The starting design is a 77-residue minibinder that lays two helices and their connecting loop against a bacterial DUF35 domain-containing protein, while one of its strands pairs with a strand of this target.

Starting design: GSFFKERVEAYTEYFEKSGPYPVPPIPAAILMALIEKAENGGDPSSMVPDDEYAYIDAEIYPPKNRKIKVTLTAKNQ

Target: MSYNDLTPTPDADSKPFWEGCRNHELLFQKCAACGEIRWPPGILCPHCHSREVEMVRSGGKGTIYSYVIYHQPFHPEFADKVPYVVAIVELEEGPMLITNIVECPHESLACDMPVRVHWDDVSEECTLPKFRPV

Predicted starting complex, target first:
Amino acid sequence: MSYNDLTPTPDADSKPFWEGCRNHELLFQKCAACGEIRWPPGILCPHCHSREVEMVRSGGKGTIYSYVIYHQPFHPEFADKVPYVVAIVELEEGPMLITNIVECPHESLACDMPVRVHWDDVSEECTLPKFRPV
Amino acid sequence: GSFFKERVEAYTEYFEKSGPYPVPPIPAAILMALIEKAENGGDPSSMVPDDEYAYIDAEIYPPKNRKIKVTLTAKNQ
């Protein structure tokens, strides 16, 4: 399995999110009819089925909703990173992201812990939104 | 709850259509399924992945800091 399996393959709905990441901006869809801010992106609002959408910029702050410390890699690129952390982060704006927690000793991790976005510039074409303690 | 379950379905569909988000897709999907199972009072070890990933060695921390350690033996080993 190549490293390219770990980078996103944006579609029309997710392209603004990934382009935003390259500019270190965390952009979410907001339903223009009902105001729901959502992730993952899609054509229709999941609550009201409107196609009217605007992009809003998150402040990049949230809390750890849940996390897992993996002791096995699941991908060759993670062979040297075990143990590593995968977390669900709930942004202040409401969306939940599945990502890594970085710059944090594992014994310091806790649910409801405040975190902020940490941009991982993987390549010129790809930046990943990871999170760190505030 | 049921709100978290709807998010698991949305993330699964997204991974199938668009490819990975900043973590490998298998660990992400496993995390969401295990958290949903644990939140509903089930045994997370019953969420054995497909043959390629029948082994999980992980510490799971669902909401409210309830720690769960899961180690499974691969059924295709």

The binder's first helix rests by the target's Trp39 and Pro40, and its loop and second helix cover a largely hydrophobic surface that includes target Tyr70, Phe74, Val86 and Ile98. The paired strand runs along target Tyr67 to His71. All structures and outcomes here are computed, and none has been checked by experiment. Every mutation is in the binder, and each design is built on and compared with the running best, initially the starting design.

## Position 61

What happens when p.Tyr61Arg puts a positive charge just past the binder's strand?

The design ranks far better and becomes the running best. Tyr61 paired its backbone with target Tyr67 and leaned on Ile69. Arg61 instead lies against target Tyr65, hydrogen-bonds through its backbone to Ser66 and forms a salt bridge with Asp112. The charge pair plausibly drives the gain, although the whole binder shifts and gives up some hydrogen bonds elsewhere.

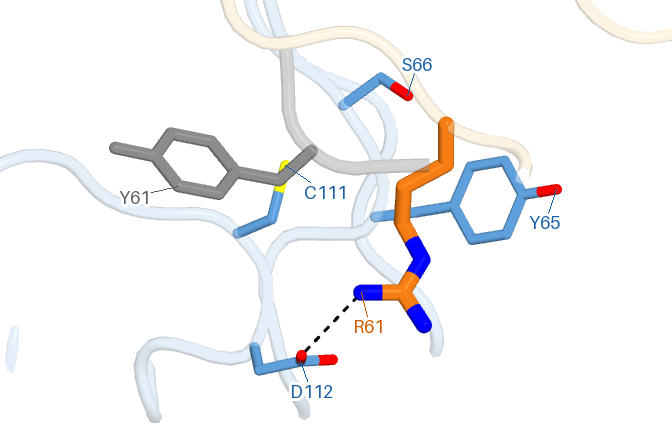
The p.Tyr61Arg site, with the old binder laid onto the new pose, shows the old side chain in gray, the new in orange, and target Tyr65, Ser66 and Asp112 in blue. Each close-up shows one of several predicted models, with close polar atoms joined by dashes; the text counts only contacts that most of the models share.

## Positions 18 and 24

How do p.Ser18His and p.Pro24Val fare together?

The pair is computed to be unfavorable and is dropped. His18 keeps the backbone bond to target Thr9 and adds contact with Asp11. However, Pro24 touched target Leu6, His75 and Phe78, and valine retains only Phe78. The lost proline packing may outweigh what histidine adds, but the two effects are not separated.

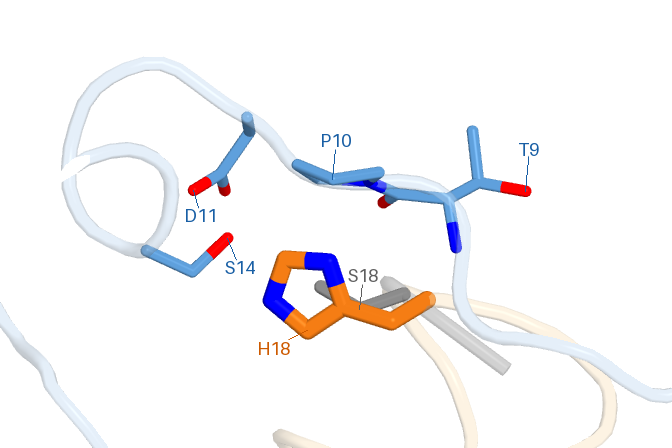
The p.Ser18His mutation is shown beside target Thr9, Pro10, Asp11 and Ser14.

## Positions 11 and 61

What follows from shortening two side chains with p.Tyr11Thr and p.Arg61Gly?

This design ranks worse, so the running best stands. Tyr11 sat against target Trp39, Pro40 and Ile98 and hydrogen-bonded to the backbone of Met96 and Leu97, whereas threonine only grazes that patch. Gly61 keeps the backbone bond to target Ser66 but loses Tyr65 and the Asp112 salt bridge. Either loss could explain the decline.

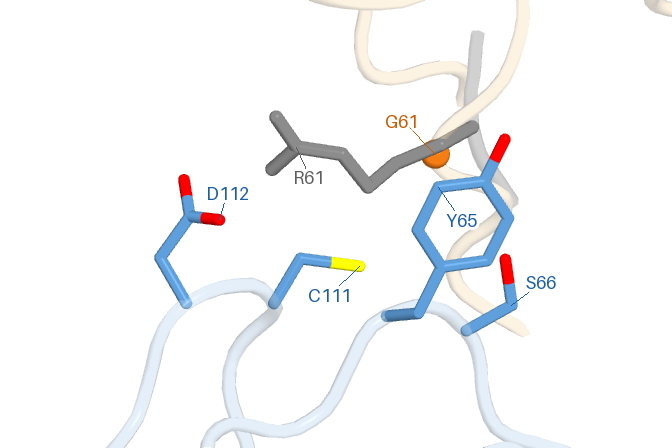
Target Tyr65, Ser66, Cys111 and Asp112 are drawn around p.Arg61Gly.

## Positions 4 and 22

Do p.Phe4Leu and p.Pro22Tyr change the ranking?

They are predicted to be harmless but bring no gain, and neither is kept. Leu4 loses the contact phenylalanine made with target Ile88. Tyr22 retains proline's contacts with target Thr99 and Leu128, reaches Trp18, and hydrogen-bonds to Thr99 and the Pro129 backbone. Gain and loss may cancel, or both may matter little.

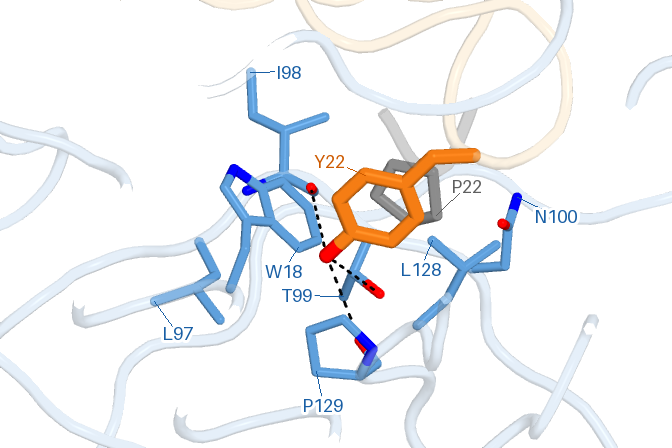
The p.Pro22Tyr mutation appears with target Trp18, Thr99, Leu128 and Pro129.

## Position 55

What does p.Tyr55Ser do at the start of the binder's strand?

The design ranks about the same and is not carried forward. Serine touches target His71 as tyrosine did, and its backbone gains hydrogen bonds to His71 and Gln72. The aromatic ring seems dispensable here.

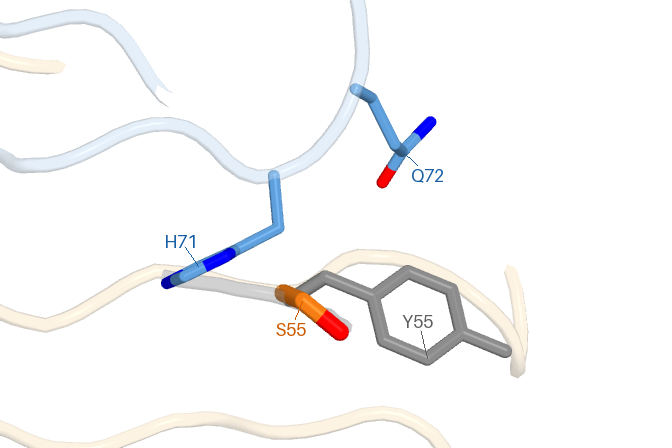
Target His71 and Gln72 are shown next to p.Tyr55Ser.

## Positions 27 and 54

How does the binder respond to p.Pro27Glu and p.Ala54Ile?

The combination is predicted to be helpful and becomes the running best. In the second helix, Glu27 keeps proline's contacts with target Tyr70, Phe74 and Tyr84, adding Val86 and a hydrogen bond to Tyr84. In the loop before the strand, Ala54 only brushed target Gln72, whereas isoleucine offers a hydrophobic surface to Phe74. The pose also shifts, drawing binder Pro20 onto target Pro8 to Pro10 while the first helix loses contacts, and neither mutation can be credited alone.

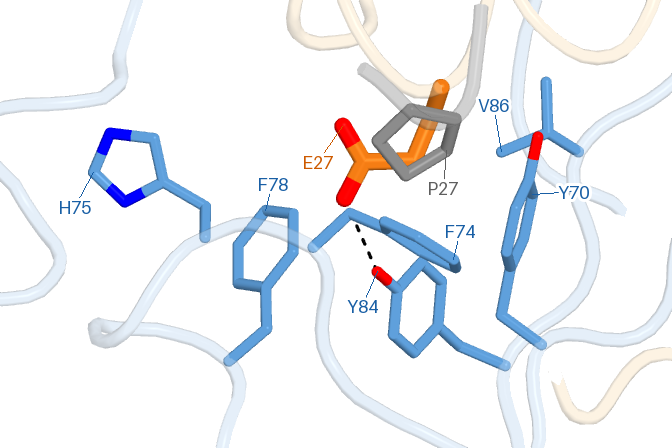
The p.Pro27Glu mutation is seen among target Tyr70, Phe74, Tyr84 and Val86.

## Tryptophan at position 60

What is the effect of p.Ile60Trp at the end of the binder's strand?

It is computed to be strongly unfavorable and is discarded. Ile60 only skims target Ser66 and Tyr67. Tryptophan presses against Ser66, while binder Arg61 loses its backbone bond to that residue. The bulky ring may displace its neighbor, so closer contact need not mean a better fit.

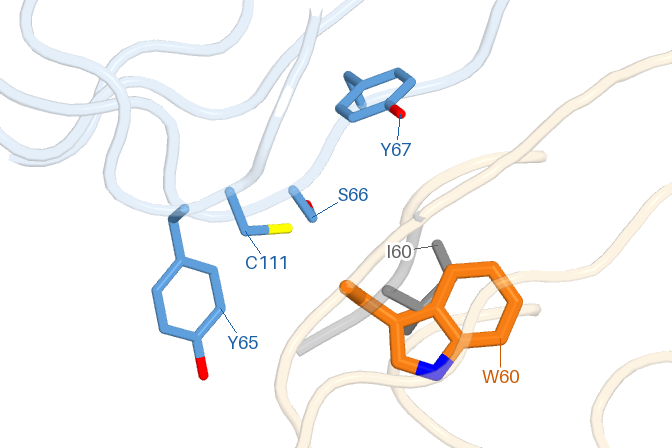
Target Tyr65, Ser66, Tyr67 and Cys111 are drawn near p.Ile60Trp.

## Phenylalanine at position 60

And what of a smaller ring, p.Ile60Phe?

The design ranks worse, and Ile60 stays. Phenylalanine makes only glancing contact with target Ser66 and Cys111, much as isoleucine did with Ser66 and Tyr67. These contacts do not explain the drop; perhaps a β-branched residue supports the strand better.

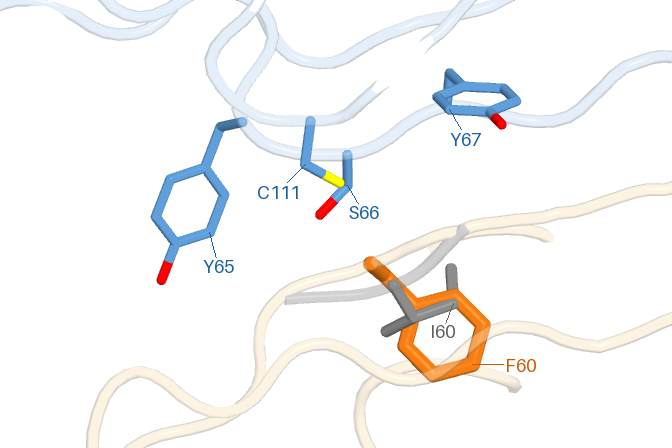
The p.Ile60Phe mutation is shown with target Ser66, Tyr67 and Cys111.

## Positions 60 and 75

Where do p.Ile60Lys and p.Lys75Val leave the design?

It ranks far worse and is set aside. Lys60 trades light contact with target Ser66 and Tyr67 for a faint touch on Cys111, and binder position 75 has no stable target contact before or after. Elsewhere, binder Val23 loses target Val86, and binder Leu31 loses target Ser66 and Ile98. The earlier results make position 60 the likelier cause, though this design does not isolate it.

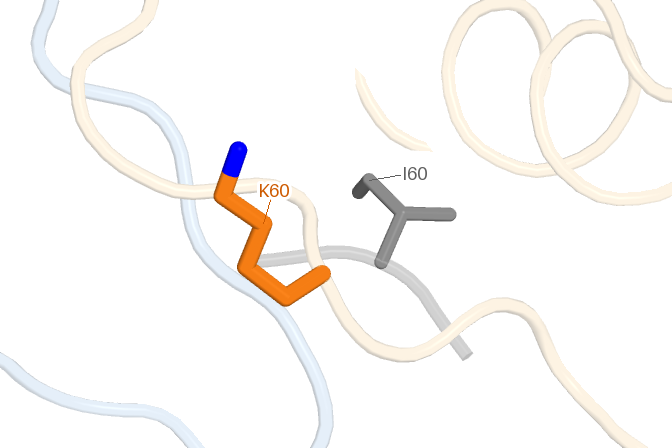
The p.Ile60Lys site is shown with the old binder laid onto the new pose and no target residue near enough to draw.

## Positions 57 and 63

What comes of p.Asp57Glu together with p.Pro63Asp?

The pair is computed to be favorable, and both mutations join the running best. Glu57 preserves aspartate's backbone pairing with target Ile69 and its hydrogen bond to His71, and the longer side chain now also rests against His71. Binder position 63 hardly meets target Tyr65 in either form. The added packing may help, but an effect of removing the loop proline cannot be excluded.

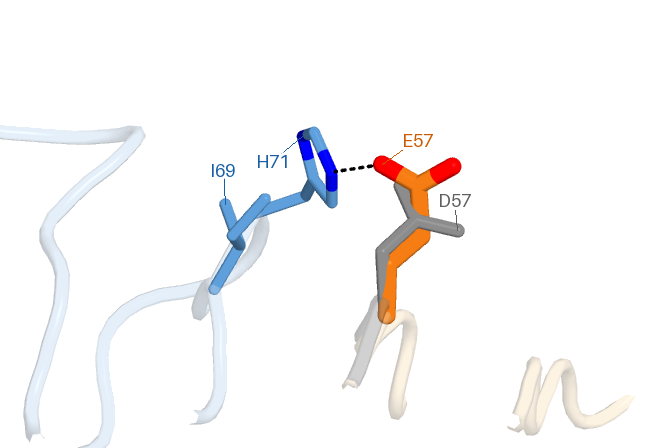
Target Ile69 and His71 are shown beside p.Asp57Glu.

## Positions 22 and 59

How does a design with p.Pro22His and p.Glu59Ile compare?

It ranks worse and is not kept. His22 gains hydrogen bonds to target Thr99 and the Pro129 backbone, as tyrosine did. Ile59 maintains strand pairing with target Tyr67 but cannot make glutamate's hydrogen bond to the Cys111 backbone. Binder Pro20 also leaves target Pro8 to Pro10, and either loss might account for the result.

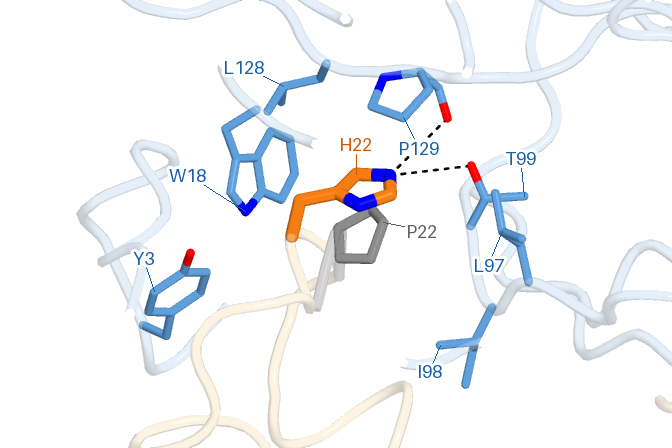
The p.Pro22His mutation appears among target Trp18, Thr99, Leu128 and Pro129.

## Position 23

What does p.Val23Phe do in the loop between the binder's helices?

The mutation is predicted to be harmful, so valine remains. Val23 nestles among target Val86, Ile98 and Thr99, while phenylalanine touches only Ile98. The ring is probably too large to settle where the compact valine sits.

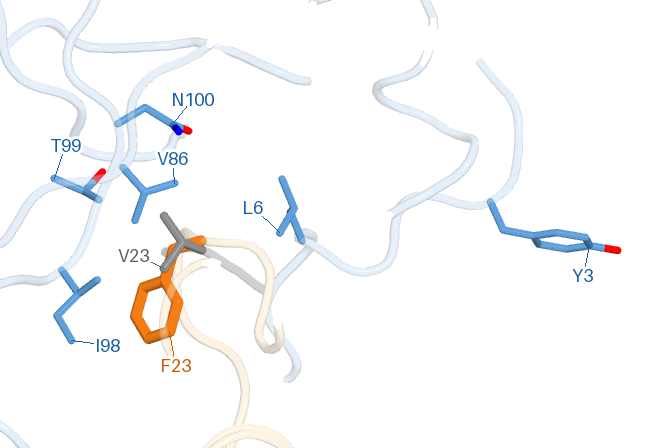
Target Val86, Ile98 and Thr99 are among the residues drawn around p.Val23Phe.

## Position 30

How does p.Ile30Lys play out in the binder's second helix?

The design ranks far worse and is dropped. Ile30 lies against target Tyr70 and Phe74; lysine keeps only Phe74, and the binder's loop loses contacts too. These aromatic rings likely prefer a branched hydrocarbon to a flexible, charged chain.

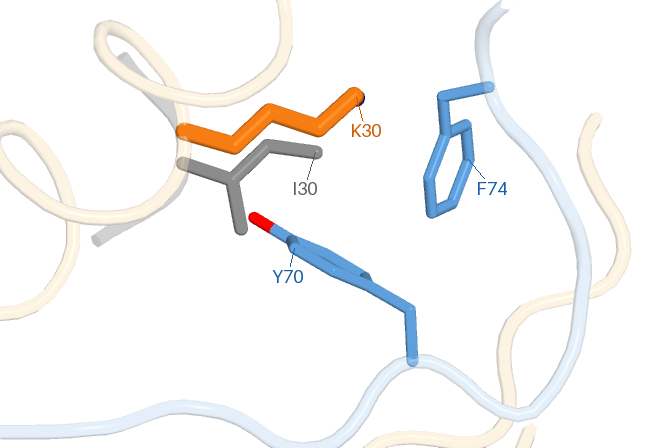
The p.Ile30Lys mutation is shown against target Tyr70 and Phe74.

## Positions 34 and 61

What results from combining p.Leu34Glu with p.Arg61Met?

Together they are predicted to be very harmful, and the running best is unchanged. Met61 still lies along target Tyr65 and touches Asp112, but has no charge for a salt bridge. Glu34 loses leucine's slight contact with target Val68. As with glycine at position 61, the result suggests that the charge pair matters, though each of those designs carries a second mutation.

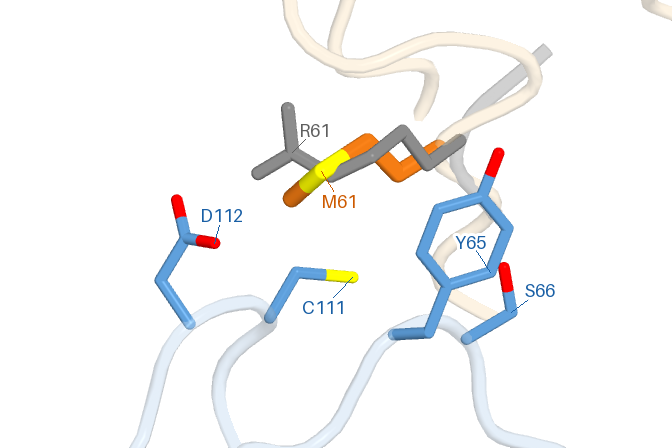
Target Tyr65, Ser66, Cys111 and Asp112 are shown with p.Arg61Met.

## Positions 23 and 59

What happens with two new prolines, p.Val23Pro and p.Glu59Pro?

This design is computed to be highly unfavorable and is discarded. Pro23 retains valine's contacts with target Val86, Ile98 and Thr99. Pro59, which has no backbone NH, loses the pairing with target Tyr67 as well as glutamate's bond to Cys111, and the pose shifts. The interrupted strand pairing is the more likely cause, although Pro23 may also strain the loop.

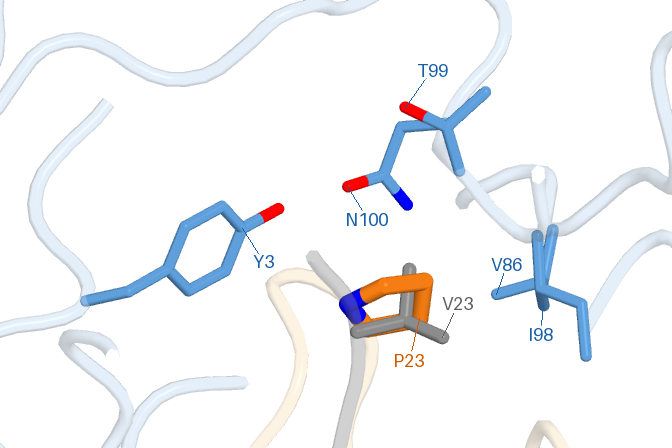
The p.Val23Pro mutation is seen near target Val86, Ile98 and Thr99.

## Positions 22 and 27

Do two leucines, p.Pro22Leu and p.Glu27Leu, make a difference?

The design ranks about level with the running best, which stays in place. Leu22 keeps proline's contacts and adds target Phe17. Leu27 gives up glutamate's hydrogen bonds to target His75 and Tyr84 but reaches Phe74 and Phe78. Hydrophobic packing may be compensating for the polar bonds.

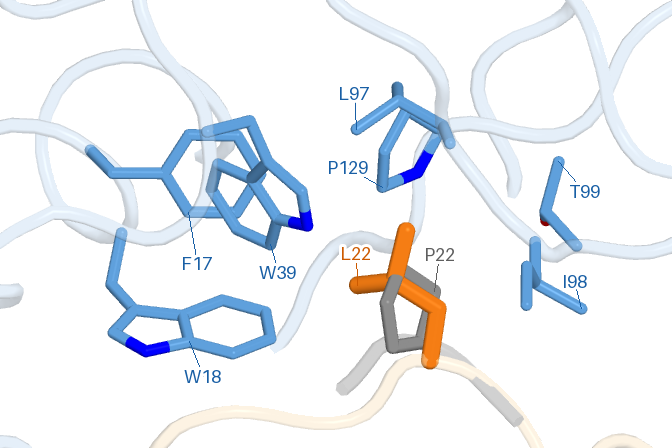
Target Phe17, Trp18, Leu97, Thr99 and Pro129 are drawn around p.Pro22Leu.

## Positions 27 and 58

How do p.Glu27Ala and p.Ala58Ile affect the design?

It ranks far worse, and neither is kept. Ala27 holds on to target Tyr70 but loses His75, Tyr84 and Val86. Ile58 meets target Val68 just as alanine did. An underfilled site at position 27 is a reasonable explanation, though crowding by the larger residue at 58 could contribute.

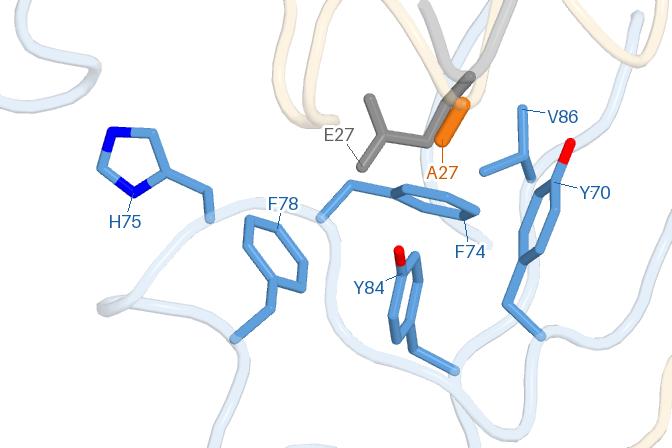
The p.Glu27Ala mutation appears with target Tyr70, His75, Tyr84 and Val86.

## Threonine at position 55

What does p.Tyr55Thr change?

The mutation is predicted to be harmless, with no gain, and is not adopted. Threonine preserves both backbone pairing and packing with target His71 and adds a backbone bond to Gln72. Together with the serine result, this suggests that the position works mainly through its backbone.

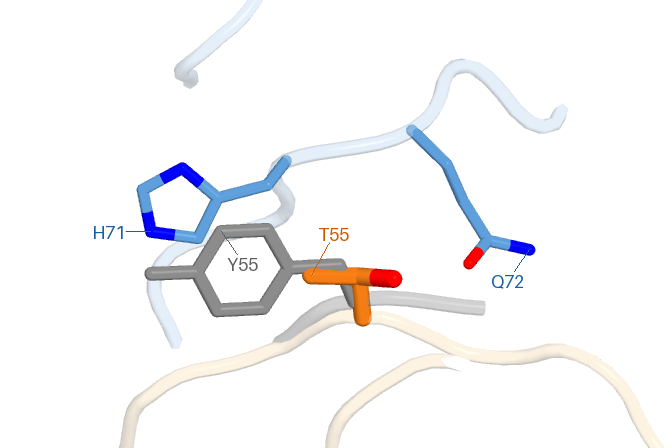
Target His71 and Gln72 are drawn beside p.Tyr55Thr.

## The overall best and what the target favors

The best design carries p.Pro27Glu, p.Ala54Ile, p.Asp57Glu, p.Tyr61Arg and p.Pro63Asp. It ranks far better than the start, and its interface is predicted with confidence.

Its sequence is: GSFFKERVEAYTEYFEKSGPYPVPPIEAAILMALIEKAENGGDPSSMVPDDEYIYIEAEIRPDKNRKIKVTLTAKNQ

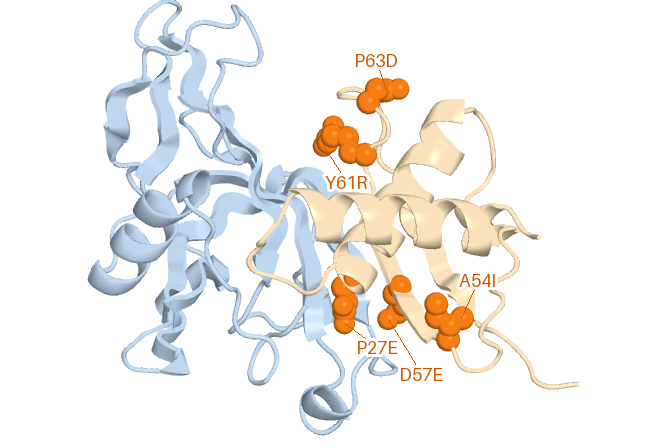
The whole complex is shown with the target in pale blue, the binder in pale orange and the side chains that differ from the start as orange spheres.

What, then, does this target want from a binder?

The predictions favor an unbroken strand paired with target Tyr67, Ile69 and His71, followed by an arginine at binder position 61 that reaches target Asp112. Along that strand, the best design uses Glu57 and Glu59 for side-chain hydrogen bonds. Isoleucine is preferred at 60, while 55 accepts small polar residues as readily as tyrosine.

Over the target's hydrophobic face, the predictions favor compact nonpolar binder residues, namely Val23 and Ile30, and less certainly Pro24 and Ile54. Position 27 seems to need enough length to reach target Tyr84 and Val86, which glutamate and leucine both provide, and position 22 appears to tolerate tyrosine or leucine.

The clearest things to avoid are aromatic rings at binder positions 23 and 60 and lysine at 30. Designs with paired mutations also argue against proline at 59, alanine at 27 and removing the positive charge at 61.